# Tuning a helical minibinder against the thioesterase THEM4

The starting design was a 66-residue minibinder that laid its second helix across strands of the target, acyl-coenzyme A thioesterase THEM4 from Synergistota. All structures and effects on binding described here were computed, not measured.

Target sequence: MSLKVLPGTPSCFVCGDKKENSRSLELNICWDEDDEHTSISFVPDGSWCGYEGIVHGGILAAILDDAMAWAIKALDDRTYVTAKMNVTFKRPVQLHGHYSASGFLDRKEERRAYTSALIQDEDGNTCVEAKAVFVLTKAI

Starting binder: DEAEKAALRKKIPKLLRKVAKLIKEYKREIKKPPSEEDKNAKRRRFRVQVKITLKRLIKVIQELAQ

Modelled complex:
């Protein structure tokens, strides 16, 4: 079994616990040890709306950011923060559809981590892509 | 029931075409002069995208077999 459930961050909007953050999406974030990527499965509901019936792009960006951050954390336990993120929206993400997000640590330098992520639908179409640069924080 | 199975059967060629598209895109991406790290990152991402697509295909086939 290659998938491992990661603990998440209790206060996180994406992978938190509603006991700690009542606005959290409470998504489970998993780590694939064999292929070294994060995985988040989700089914959006009406509270995720931007335009009617379509998930807000900012929520998708938050999911992608969390997937990338944990792809770093799974391999390097130090704390990195997002410095830059580029997001490309290719297809609308619909309410009640089934989606998965995957996050990757592509390359790491001494103080920077370069990441990518994508969201796919059930038909294998890529709906959203992201690339980001994370920087090692001075605080541990 | 029969309409649901007909819809599922239509997904098989779509998913197969998606795999073919992923392979074509990957071949294009690795022709550029990338670093060895970039090549490894592209290969891993390709493997994951194909894996996810194939898992969906297997689920569709299992549903049809019922």
């Amino acid at each position: 079994m290659s998938l491992k459930v990661l603990p998440g961050t209790p206060s996180c909007f994406v992978c938190g616990d509603k006991k700690e953050n009542s606005r959290s999406l409470e998504l489970n974030i998993c780590w694939d040890e064999d292929d070294e990527h994060t995985s988040i499965s989700f089914v959006p509901d009406g509270s995720w709306c931007g335009y009617e019936g379509i998930v807000h792009g900012g929520i998708l960006a938050a999911i992608l950011d969390d997937a990338m951050a944990w792809a770093i954390k799974a391999l390097d336990d130090r704390t990195y923060v997002t410095a830059k993120m580029n997001v490309t929206f290719k297809r609308p993400v619909q309410l009640h559809g089934h989606y998965s997000a995957s996050g990757f640590l592509d390359r790491k330098e001494e103080r920077r981590a370069y990441t990518s992520a994508l969201i796919q639908d059930e038909d294998g179409n890529t709906c959203v892509e992201a690339k980001a640069v994370f920087v090692l924080t001075k605080a541990i | 029931d029969e309409a649901e199975k007909a819809a599922l059967r239509k997904k098989i060629p779509k998913l197969l075409r998606k795999v073919a598209k992923l392979i074509k895109e990957y071949k294009r991406e690795i022709k550029k002069p990338p670093s060895e790290e970039d090549k490894n990152a592209k290969r891993r991402r390709f493997r994951v995208q194909v894996k996810i697509t194939l898992k969906r295909l297997i689920k569709v086939i299992q549903e049809l077999a019922q």

On helix 2, V48, R45 and Q49 covered a patch formed by target H37, F104 and L118. Around it, binder R44, R45, R47 and K51 made salt bridges to an acidic rim of target D32, D35, E36 and D106. Helix 1 contributed less, resting L15 and K18 against the target loop at D123 to N125.

## Step 1: V48E

V48E, in the middle of helix 2, was predicted to impair binding. The valine had nestled against target D35, H37 and F104, whereas the variant could not be placed reliably. A carboxylate was probably costly to bury between an aromatic ring and another acid.

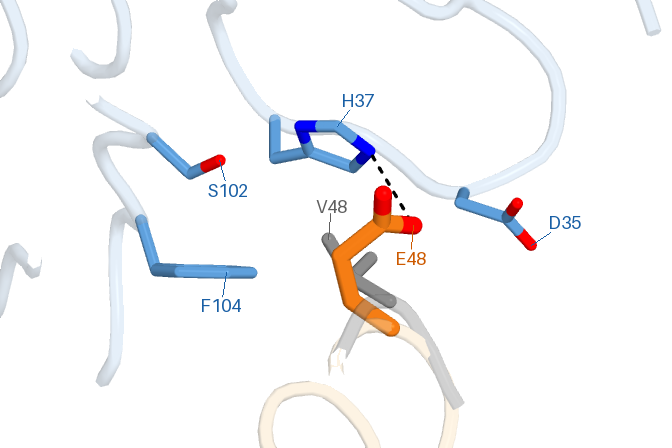
V48E with target D35, H37 and F104, showing the old side chain in gray, the new one in orange and target residues in blue. Here and below, any dashes link polar atoms that lie close in one sampled model; the text counts only contacts that most of the models share.

## Step 2: R47Y and V48Q

Together, R47Y and V48Q underperformed the baseline in silico, and no dependable binding mode emerged. The pair removed the charge that bridged to target D35 and put a polar amide where valine had met target F104. Either could have been responsible.

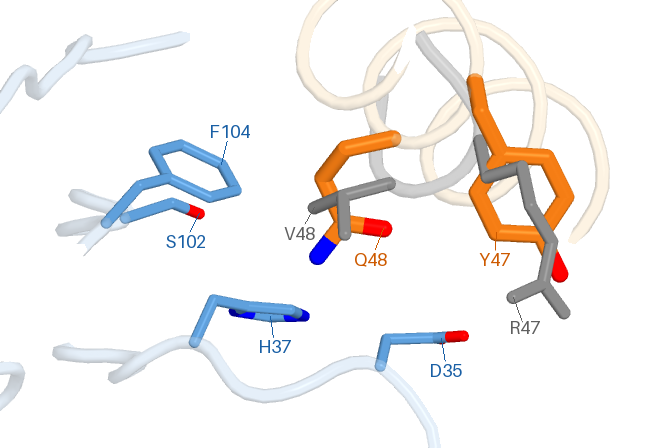
V48Q and R47Y beside target D35, H37, S102 and F104.

## Step 3: E37D

Shortening an acid early in helix 2 with E37D was predicted to be neutral, and the baseline stood. Aspartate lay against target R107 as glutamate had, suggesting that this contact tolerated a shorter reach.

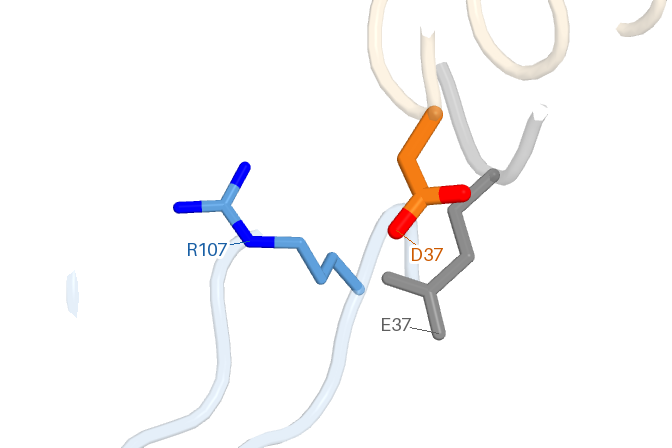
E37D next to target R107.

## Step 4: E37M and R44K

With E37M and R44K, the modelled interaction stayed about the same, and neither was kept. Methionine let go of target R107. Lysine gave up the arginine's salt bridge to target E36 and hydrogen bond to the L105 backbone, but packed against E36 and bonded to its backbone, which may have compensated.

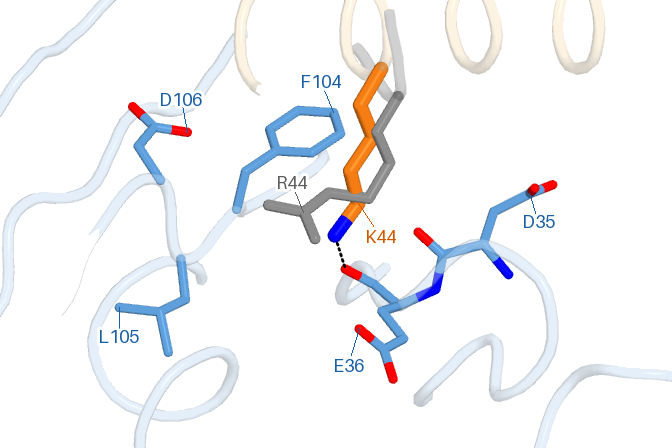
R44K among target D35, E36, F104, L105 and D106.

## Step 5: D38E

D38E, on helix 2, was predicted to improve binding and entered the baseline. Neither acid held a persistent target contact, so there was no direct explanation. Elsewhere, binder R44 settled against target F104, and binder R56 exchanged a hydrogen bond to the target backbone for salt bridges with E122 and D123.

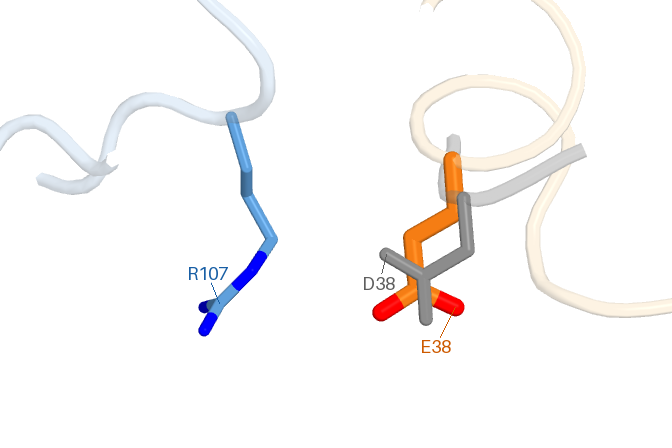
D38E in the vicinity of target R107.

## Step 6: L22Y

L22Y, on helix 1, made the modelled interaction stronger and was carried forward. Leucine had made no lasting contact, but tyrosine hydrogen-bonded to the backbone of target G124 and T126 and to the T126 side chain. Its length and hydroxyl apparently let helix 1 reach polar groups along this loop.

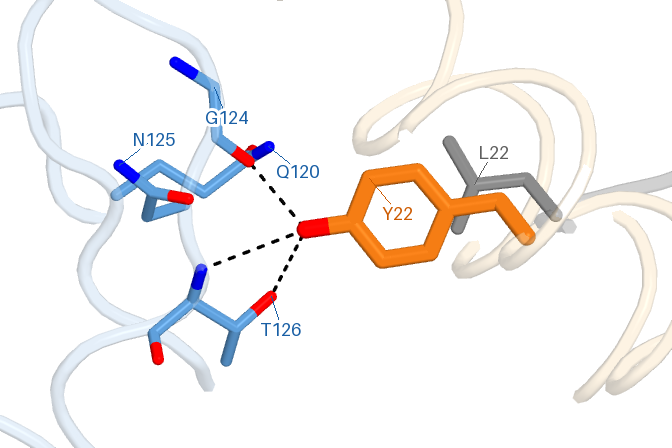
L22Y with target Q120, G124, N125 and T126.

## Step 7: V48I

The conservative substitution V48I was predicted to diminish binding, so valine stayed. Isoleucine still met target H37 and F104, but surrounding contacts shifted: among other changes, binder A41 left target D106, and binder K18 lost its bond to the target D123 backbone. An extra methyl group in a snug site may have altered how the binder sat.

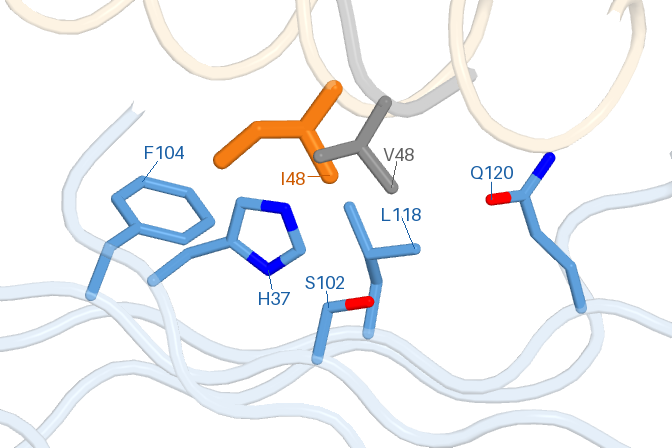
V48I with target H37, S102, F104, L118 and Q120.

## Step 8: E37Q, T53V and R56S

The helix 2 combination E37Q, T53V and R56S was predicted to boost binding and became the baseline. Glutamine remained against target R107 and added a hydrogen bond to the K108 backbone. Valine packed against target G124, which threonine had only grazed, and serine replaced a salt bridge to target D123 with a hydrogen bond. Binder E38 also paired with target R107, while binder R44 lost its salt bridge to target E36. No single substitution could be credited.

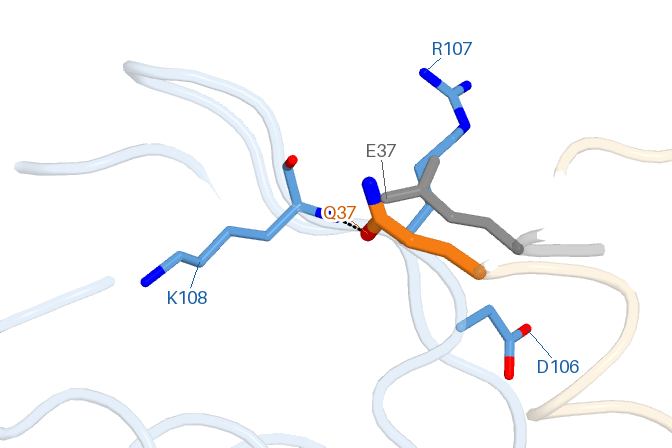
E37Q alongside target D106, R107 and K108.

## Step 9: V19I

V19I left predicted binding essentially unchanged and was not retained. Neither side chain engaged the target consistently from this helix 1 position, which probably explains why the extra bulk mattered little.

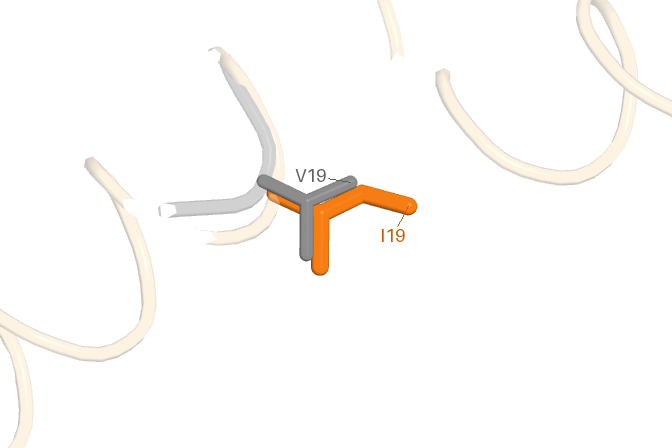
V19I, with no target residue near enough to draw.

## Step 10: I52A

Trimming a helix 2 side chain with I52A was predicted to be neutral, so the baseline kept isoleucine. It had packed against target Q120 and G124, which alanine merely brushed. Binder Q49 lost its backbone hydrogen bond to target Q120, while binder S56 gained packing against target D123, perhaps an even trade.

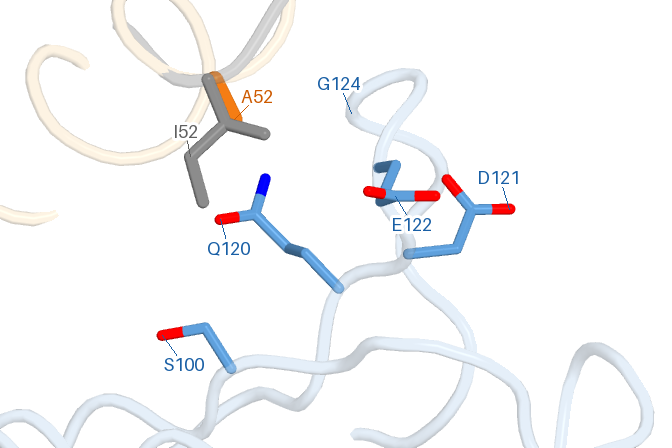
I52A near target S100, Q120, E122 and G124.

## Step 11: K18T and I52A

K18T combined with I52A outperformed the baseline in silico, and both were adopted. On helix 1, threonine kept the lysine's hydrogen bond to target N125 but dropped its packing there and its bond to the target D123 backbone. Alanine again made only glancing contact. Since I52A alone had been neutral, the predicted gain pointed to K18T, by itself or in concert with alanine, though the contacts did not reveal why.

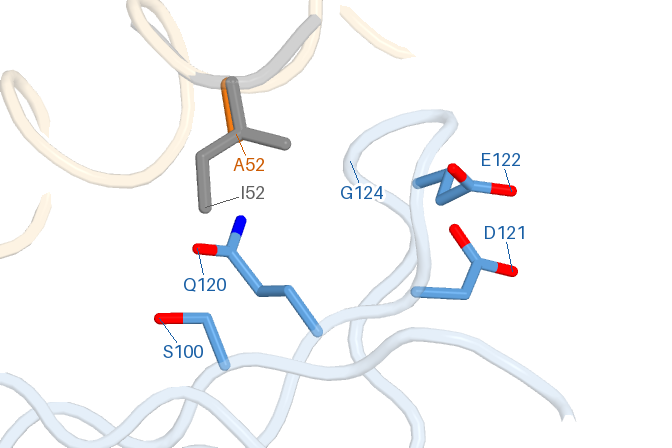
I52A with target Q120, D121, E122 and G124.

## Step 12: K14V

After K14V, on helix 1, the modelled interaction was about as strong as before, and lysine was kept. Neither residue had a stable partner on the target, so this positive charge appeared dispensable.

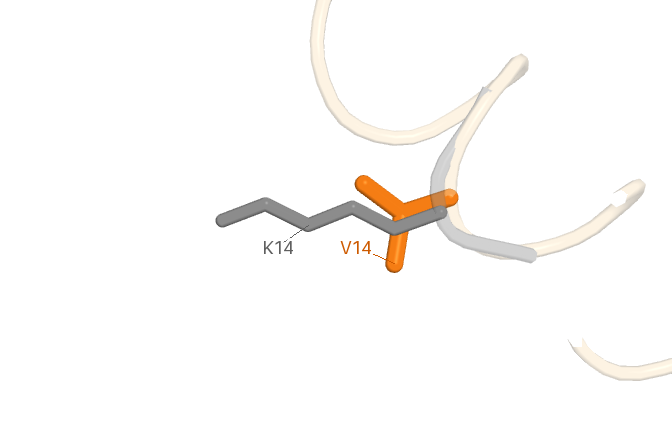
K14V, with no target residue within drawing range.

## Step 13: E63A

E63A performed on a par with the baseline in silico and was set aside. This position, near the end of helix 2, made no sustained target contact with either side chain.

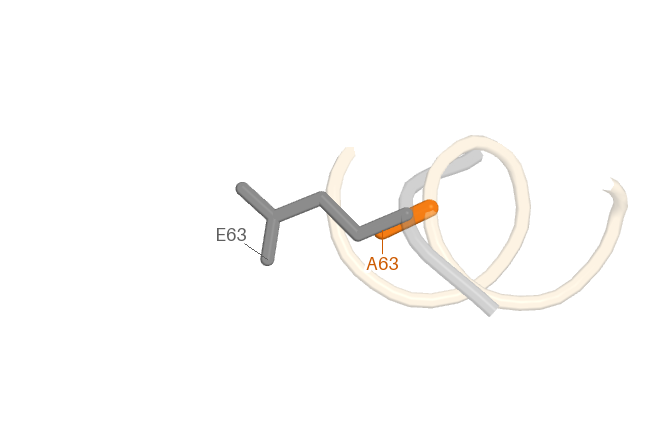
E63A, without any target residue close enough to show.

## Step 14: R44E, R45N and K51Q

R44E, R45N and K51Q together were predicted to be strongly deleterious, and the variant found no reliable placement. In the baseline, binder R44 had bonded to the backbone of target D35, E36 and L105, binder R45 had lain across target F104 and L118, and binder K51 had paired with target D35. Stripping these long cations from helix 2 and adding an acid probably spoiled both packing and charge complementarity, although their separate contributions remained unknown.

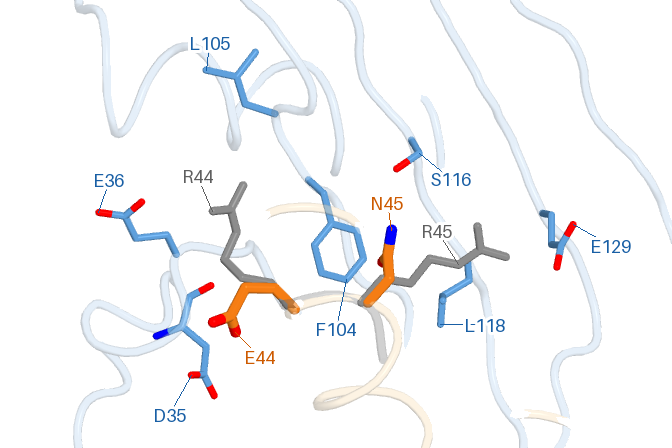
R44E and R45N, laid onto the earlier design's pose, with target D35, E36, F104, L105 and L118.

## Step 15: A52Y

A52Y made the modelled interaction weaker, and alanine remained. Where alanine had skimmed the surface, tyrosine hydrogen-bonded to target S39 and packed against S100 and Q120, while binder R44 lost its bond to the target E36 backbone. The contacts did not clearly explain the result, though fitting the ring may have cost more than it returned.

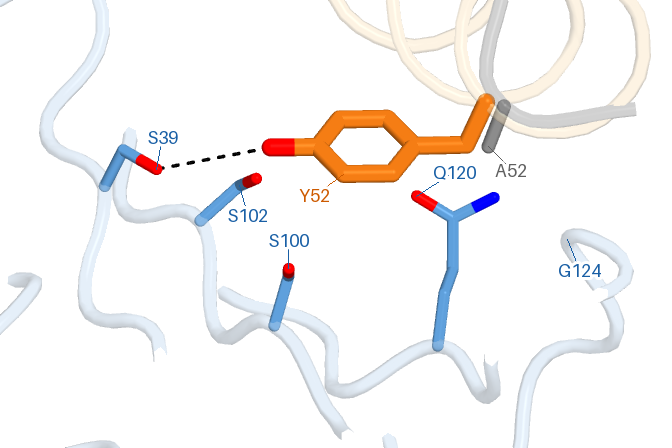
A52Y among target S39, S100, S102, Q120 and G124.

## Step 16: Y22I

Y22I was predicted to impair binding and was discarded. Isoleucine scarcely reached target G124 and lost the tyrosine's hydrogen bonds to G124 and T126, while binder E25 came near the like-charged target E129. With both leucine and isoleucine faring worse than tyrosine, an aliphatic side chain seemed insufficient here.

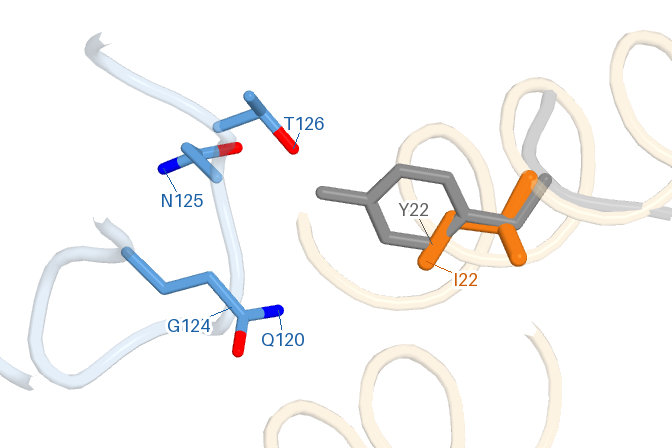
Y22I beside target Q120, G124, N125 and T126.

## The resulting design and what the target wants

The best design carried K18T, L22Y, E37Q, D38E, I52A, T53V and R56S. It far outperformed the start in silico, and its interface was predicted with confidence.

Final binder: DEAEKAALRKKIPKLLRTVAKYIKEYKREIKKPPSEQEKNAKRRRFRVQVKAVLKSLIKVIQELAQ

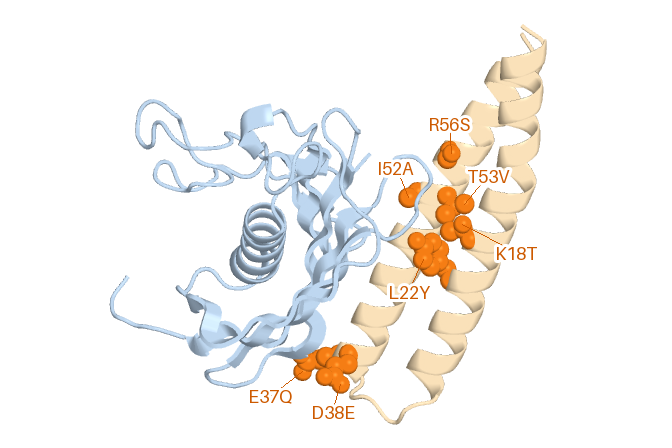
The final complex, with the target in pale blue, the binder in pale orange and side chains that differ from the start as orange spheres.

The predictions favored a compact hydrophobe, valine, at binder position 48 against target H37 and F104, surrounded by long basic side chains at 44, 45, 47 and 51 to complement the acidic rim and cover target F104 and L118. Along the target's D123 to T126 loop, they favored hydrogen-bonding partners, most clearly binder Y22, with T18 and S56 supported only within combinations. Binder E38 was preferred to aspartate and ended up beside target R107, together with Q37.

The models argued against an acidic or larger side chain at binder position 48, tyrosine at 52, leucine or isoleucine at 22, and dismantling the basic cluster. The substitutions tried off the interface, at 14, 19 and 63, made little predicted difference.